Q: The target is Group-specific protein, with this sequence: MGTENRVLPEHLMMASELEKERKECIQNRQLLYKQMEQANRNGDKIAYVELHDLYQKQNSRDLEISKELSAMYFKKIKNDSSKERKKVLEVADRLEEVGGRKEVVDSIRRNS

The starting minibinder is: NNITFKEAQKMDLKNLTFKEFNQAQEALLSQLEKPDDPDVTLSDLIDLAIRLVKEFARAMKEGVYTDEEVEILRSNLETAGLMLVEKRAKQ

A model of the two together, with the target as the first chain:
Amino acid sequence: MGTENRVLPEHLMMASELEKERKECIQNRQLLYKQMEQANRNGDKIAYVELHDLYQKQNSRDLEISKELSAMYFKKIKNDSSKERKKVLEVADRLEEVGGRKEVVDSIRRNS
Amino acid sequence: NNITFKEAQKMDLKNLTFKEFNQAQEALLSQLEKPDDPDVTLSDLIDLAIRLVKEFARAMKEGVYTDEEVEILRSNLETAGLMLVEKRAKQ
């Protein structure tokens, strides 16, 4: 009755599906941005606001997926390349300075 | 209109319009999601991310972008940061 719903290791299936959904969110954001440009050129403020809301929903979903994937793929990093780790930590520091969300900044720092 | 990662790498990032900034971000995100240039290293990806956040910080101080544009650009940088961590962890 639901053979296609038969669960593979949920961890692996869910990560693969989330990565696919994130790719779709990124592609959708690119399309919505072009539509927002067109609405702006046409002076259509109502359409612009509606498109911007849809853009933000895709953006929020993308960030949720990215946070979840980071948690799923986190492993103790035995890589002792302190140069790259310091650069990633610099990304987190700079994001914090510009109002990056605390949960995102913390995730980058924790998993670096 | 999409640009490649190499084109984004070569951009003078000073005083980007919103459209140009977004193009550079999408090039970074695309290379992170679907690597299509084998010469691009993780260090290259991190370096562009750092350059973009630095220019964004400067642009925020000068009030260049609207609140809506700032929200879009910041969220893209957040996603890129998380994807960089994922990529480093997967090595």

Where do they meet?

A: All structures and binding outcomes here come from computation, not experiment. Binder helices 3 and 4 lie against a mostly helical target surface, where nonpolar V91, V98, V104 and I108 sit among charged E84, K87, E90, R94 and R101. Binder helices 2 and 4 also reach residues earlier in the target chain.

Q: The first round is E68S+N76K, in helix 4. What happens?

A: Predicted binding is essentially unchanged, so the start stays. The binder gives up packing against target H52 and hydrogen bonds to target R29 and D62, which suggests these contacts are dispensable.

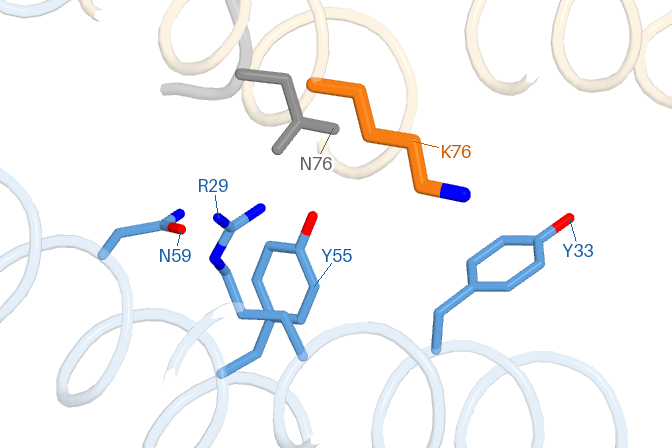
N76K near target R29 and Y55, with the old side chain gray, the new one orange and target residues blue. In every panel, a dashed line is a polar contact in that particular model; the discussion ignores those that don't recur across predictions.

Q: What about R88K, late in helix 4?

A: It is a better predicted binder and becomes the best design so far. Arginine lay against target R85, whereas lysine lies against target E84, plausibly a better charge match. The pose also shifts, releasing helix 2 contacts with target Y33 and K23.

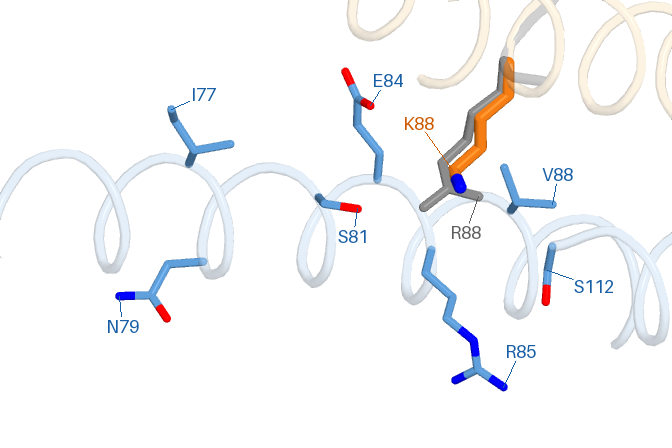
R88K with target E84, R85, V88 and S112.

Q: And K88L at the same position?

A: Predicted binding is reduced, so lysine stays. Leucine touches target E84, R85 and S112 in a shifted pose, but that packing apparently cannot replace a positive charge near E84.

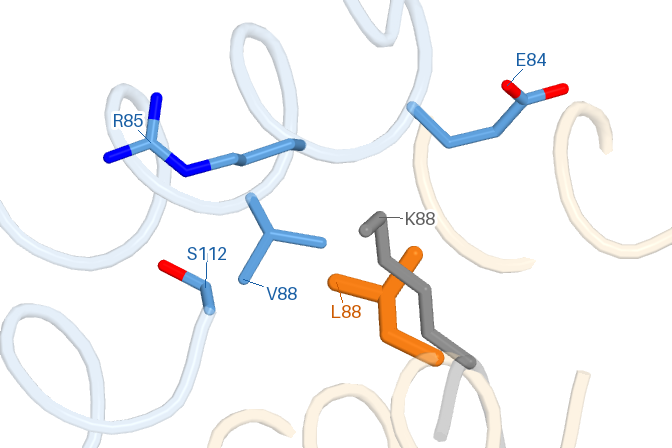
K88L near target E84, R85 and S112, with the old binder laid onto the new pose.

Q: What does L77F+E78W do in helix 4?

A: The predicted effect is strongly negative, and no reliable pose emerges. Binder L77 only grazed target L95, but E78 made a salt bridge and a backbone hydrogen bond with target R101. Losing those is a likely cause, though either bulky ring could contribute.

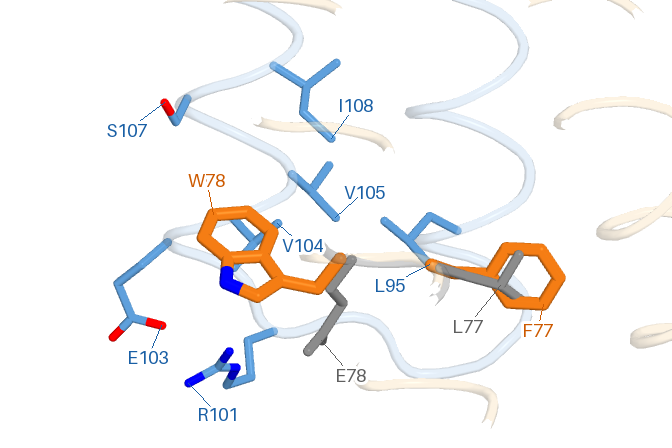
L77F+E78W laid onto the earlier pose, near target L95, R101 and V104.

Q: How does L82Y fare, one turn along?

A: It is a much poorer predicted binder. Leucine rested against target V104. Tyrosine keeps that contact and reaches target S107, but the binder moves, suggesting that the larger, more polar ring fits badly.

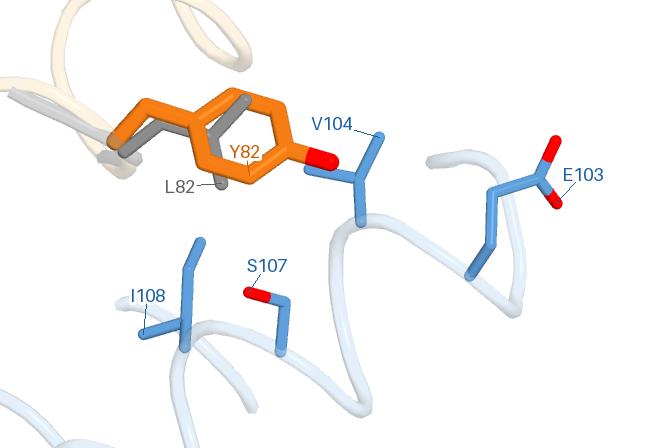
L82Y with target V104, S107 and I108.

Q: What comes of E33A+L84I, in helices 2 and 4?

A: Predicted binding is improved, and both mutations are carried forward. Binder position 33 has no stable target contact either way, while the new isoleucine just brushes target V88. These contacts don't explain the gain or show which mutation supplies it.

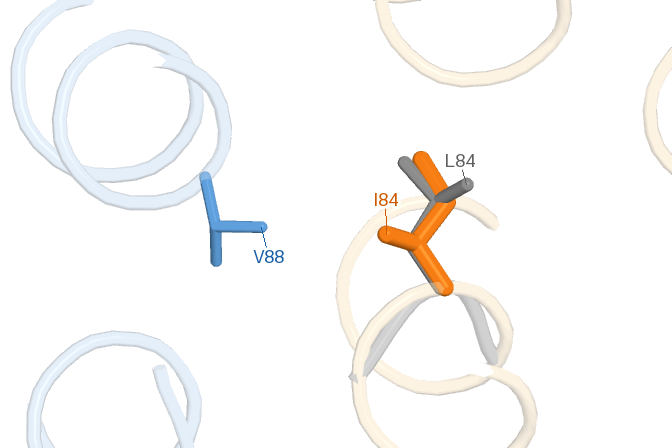
L84I beside target V88.

Q: And K54A, in helix 3?

A: Predicted binding stays about level, and the mutation is not kept. Lysine lies against target R94 despite their like charges, while alanine hardly reaches it. Reduced repulsion may offset the lost packing.

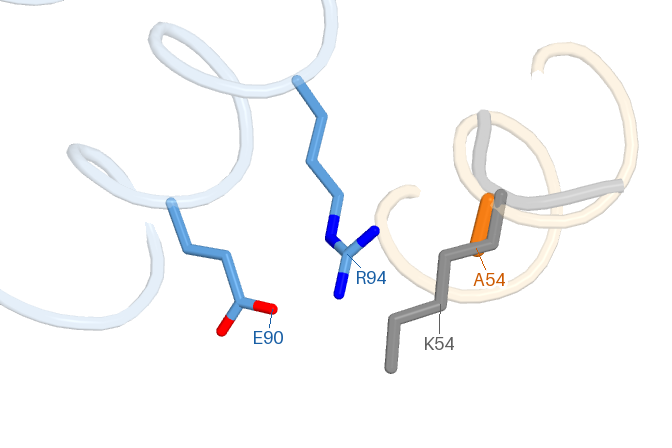
K54A with target E90 and R94.

Q: What about I50Y+F56W in that helix?

A: Predicted binding is greatly reduced. Tyrosine keeps isoleucine's contacts with target K87 and E90 but loses V91, and binder S43 loses its hydrogen bond to target K87. Tryptophan sits against target V98, as phenylalanine did. Either enlargement might strain the fit.

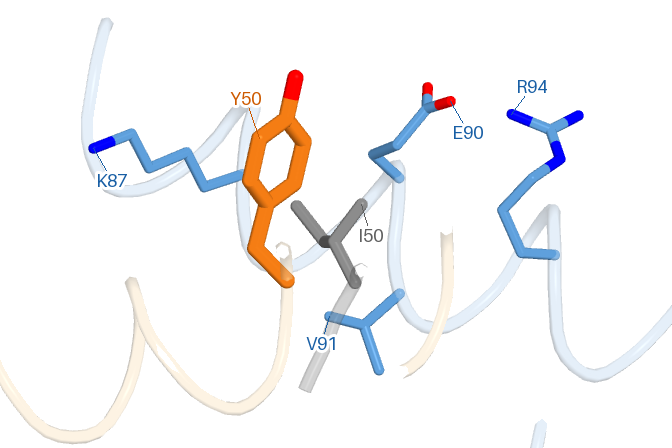
I50Y among target K87, E90, V91 and R94.

Q: What happens with R74D, in helix 4?

A: This is a far poorer predicted binder, with no dependable placement on the target. Arginine donated a hydrogen bond to the backbone of target V98. Aspartate is shorter, negative and unable to donate that bond, which probably accounts for the drop.

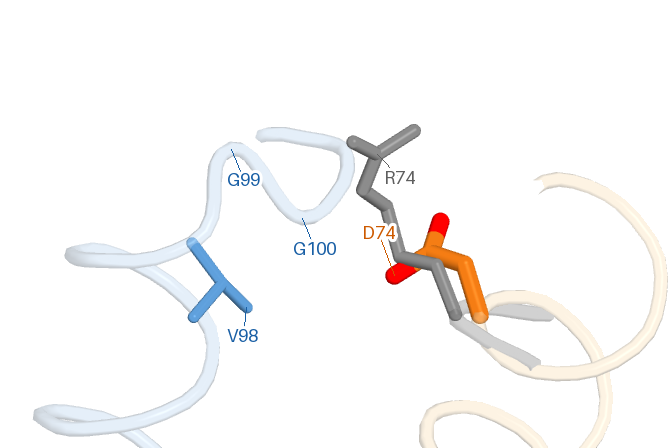
R74D with target V98, G99 and G100.

Q: How does S43D+A49F do, in helix 3?

A: The predicted effect is negative. Aspartate turns serine's hydrogen bond with target K87 into a salt bridge, and phenylalanine presses on target V91, which alanine scarcely reached. Yet the pose shifts and binder M60 leaves target V98, so local gains may cost fit elsewhere.

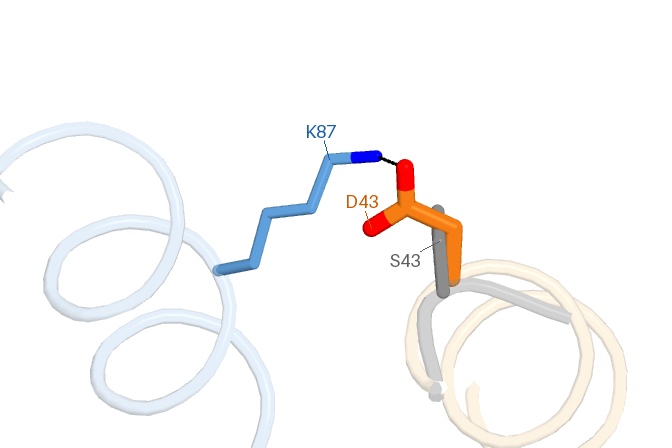
S43D beside target K87, with the old binder superimposed on the new pose.

Q: And I50D on its own?

A: Predicted binding is about the same, so isoleucine stays. Aspartate still touches target V91, but it puts a like charge near target E90, and binder S43 loses its bond to target K87. The contacts don't explain this tolerance.

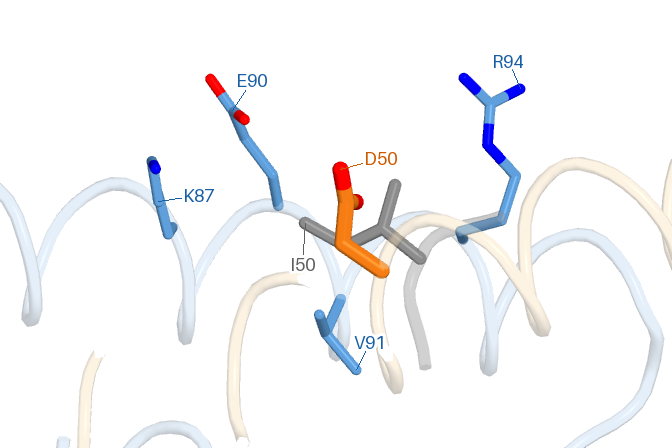
I50D with target K87, E90 and V91.

Q: What does M60K+E71S do, across helices 3 and 4?

A: The predicted effect is neutral, and neither is kept. Lysine makes less contact with target V98 than methionine did, while binder R74 now leans on that valine, perhaps compensating. Binder position 71 has no lasting contact in either form.

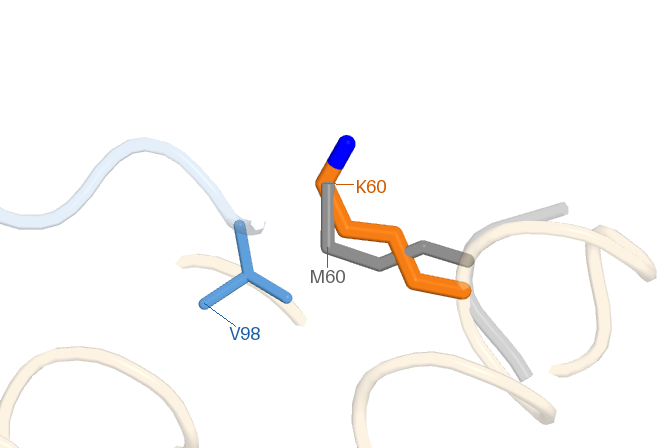
M60K beside target V98.

Q: What about L42V+F56W, in helix 3?

A: Predicted binding falls sharply, leaving no trustworthy pose. Binder L42 only skimmed target E84, while F56 rested on target V98. Both pairs containing F56W fare badly, which casts suspicion on tryptophan without isolating it.

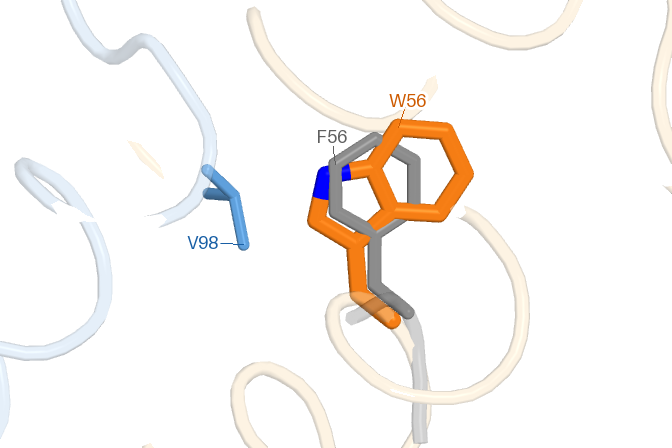
F56W beside target V98.

Q: And S43W+I46W, on neighbouring turns of helix 3?

A: The predicted effect is strongly negative, and the binder cannot be placed with confidence. Serine hydrogen-bonded to target K87 and isoleucine lay against it. Two large rings probably crowd this close approach.

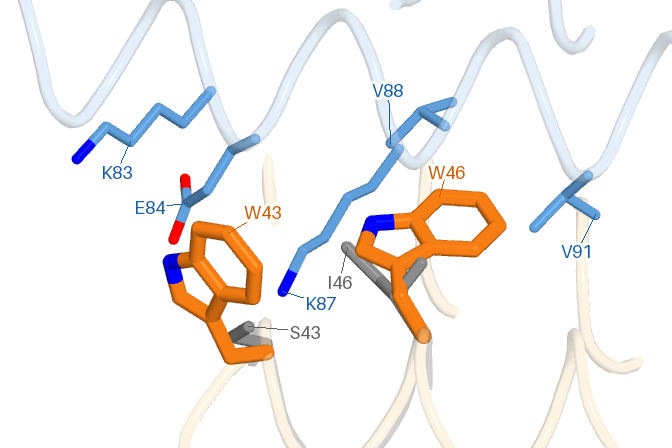
S43W+I46W laid onto the earlier pose, near target E84, K87 and V88.

Q: How does D47Y+K88I turn out, in helices 3 and 4?

A: It is a much poorer predicted binder. Tyrosine forfeits the salt bridge to target K87, and isoleucine loses lysine's contact with target E84 and its hydrogen bond to the backbone of target S112. The pose shifts, and both lost charges may matter.

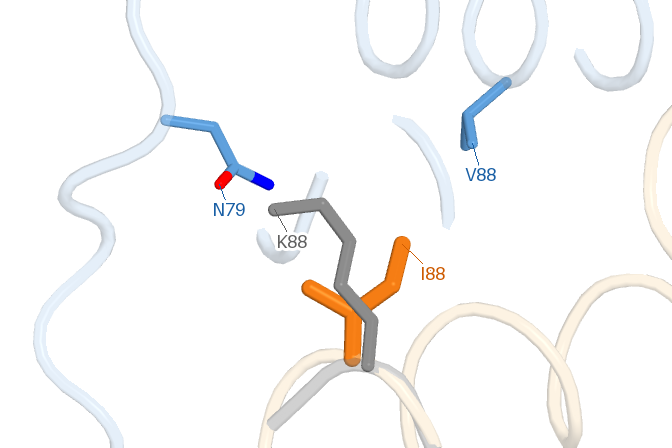
K88I near target N79 and V88, with the old binder laid onto the new pose.

Q: What does L42K do, early in helix 3?

A: Predicted binding is reduced. Lysine makes fuller contact with target E84 than leucine did, but the pose moves and binder K88 loses its hydrogen bond to target S112. The two lysines may compete for the same acidic spot.

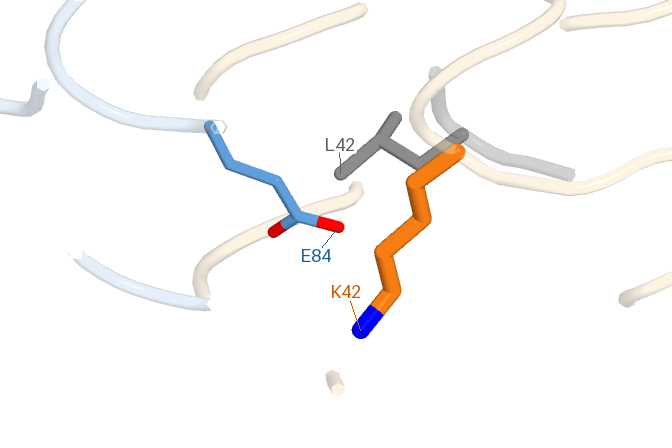
L42K beside target E84.

Q: And I50M+I84F, in helices 3 and 4?

A: Predicted binding is much reduced. Methionine trades contact with target K87 for R94, while phenylalanine only grazes target V88 and V91. The binder shifts and helix 2 gains contacts, so the new shapes may unseat helices 3 and 4.

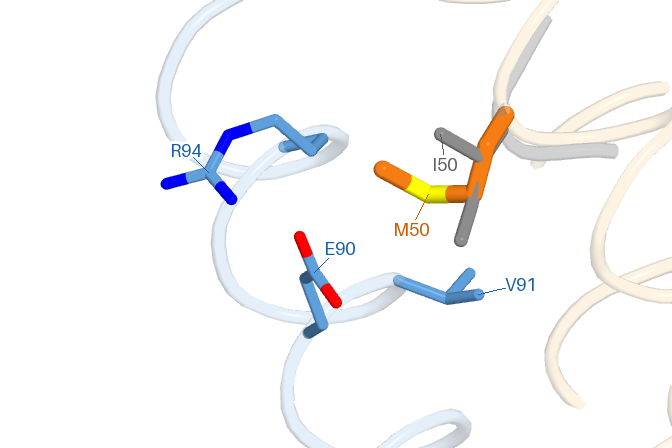
I50M near target E90, V91 and R94, with the old binder superimposed on the new pose.

Q: What about L29I+V53L, in helices 2 and 3?

A: The predicted effect is positive, making this the best design so far. Leucine keeps valine's contacts with target R94 and L95 and adds V91, while binder E78 gains contact with target L95. Binder position 29 has no steady contact before or after, so fuller packing at 53 is the likelier cause, though it is not tested alone.

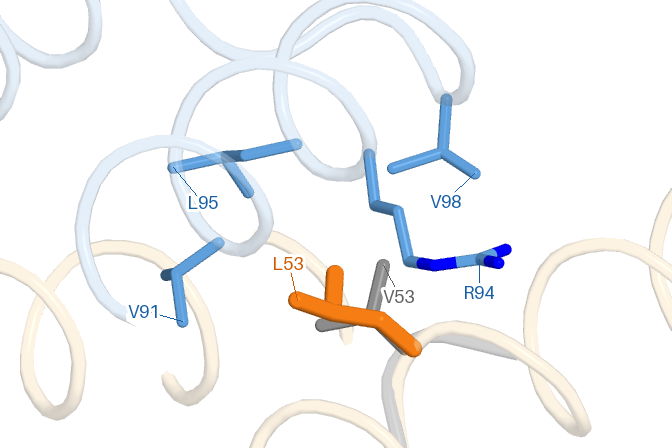
V53L with target V91, R94, L95 and V98.

Q: Which design comes out best overall?

A: The one carrying L29I+E33A+V53L+L84I+R88K, a far better predicted binder than the start, with a confidently modelled interface: NNITFKEAQKMDLKNLTFKEFNQAQEALISQLAKPDDPDVTLSDLIDLAIRLLKEFARAMKEGVYTDEEVEILRSNLETAGLMIVEKKAKQ

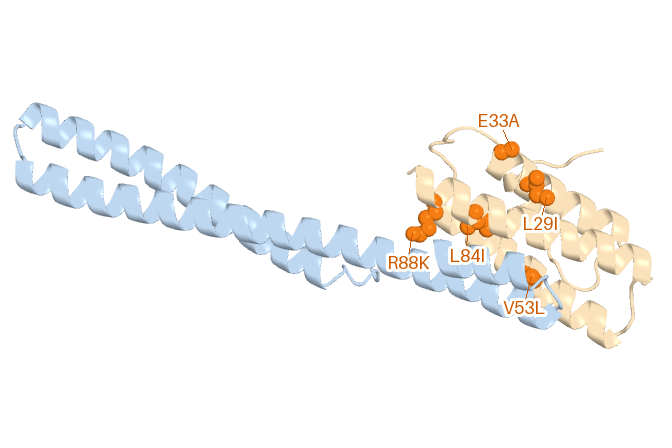
The final complex, with the target pale blue, the binder pale orange and side chains that differ from the start as orange spheres.

Q: What does this target want from a binder?

A: The predictions favor nonpolar packing from helices 3 and 4: binder L53 against target V91 and L95, F56 against target V98, L82 against target V104, and V85 against target I108. Around that, they favor matched polar groups: binder S43 and D47 at target K87, supported by binder I46, an arginine at 74 reaching the backbone of target V98, a glutamate at 78 pairing with target R101, and a lysine at 88 near target E84.

Binder positions 54 and 60 appear more forgiving, and 50 tolerates aspartate. The predictions disfavor aspartate at 74, leucine at 88, lysine at 42 and extra aromatic bulk on the contact helices, although only L82Y tests such a ring alone. New contacts often fail to improve predicted binding when they move the binder or cost an existing polar bond.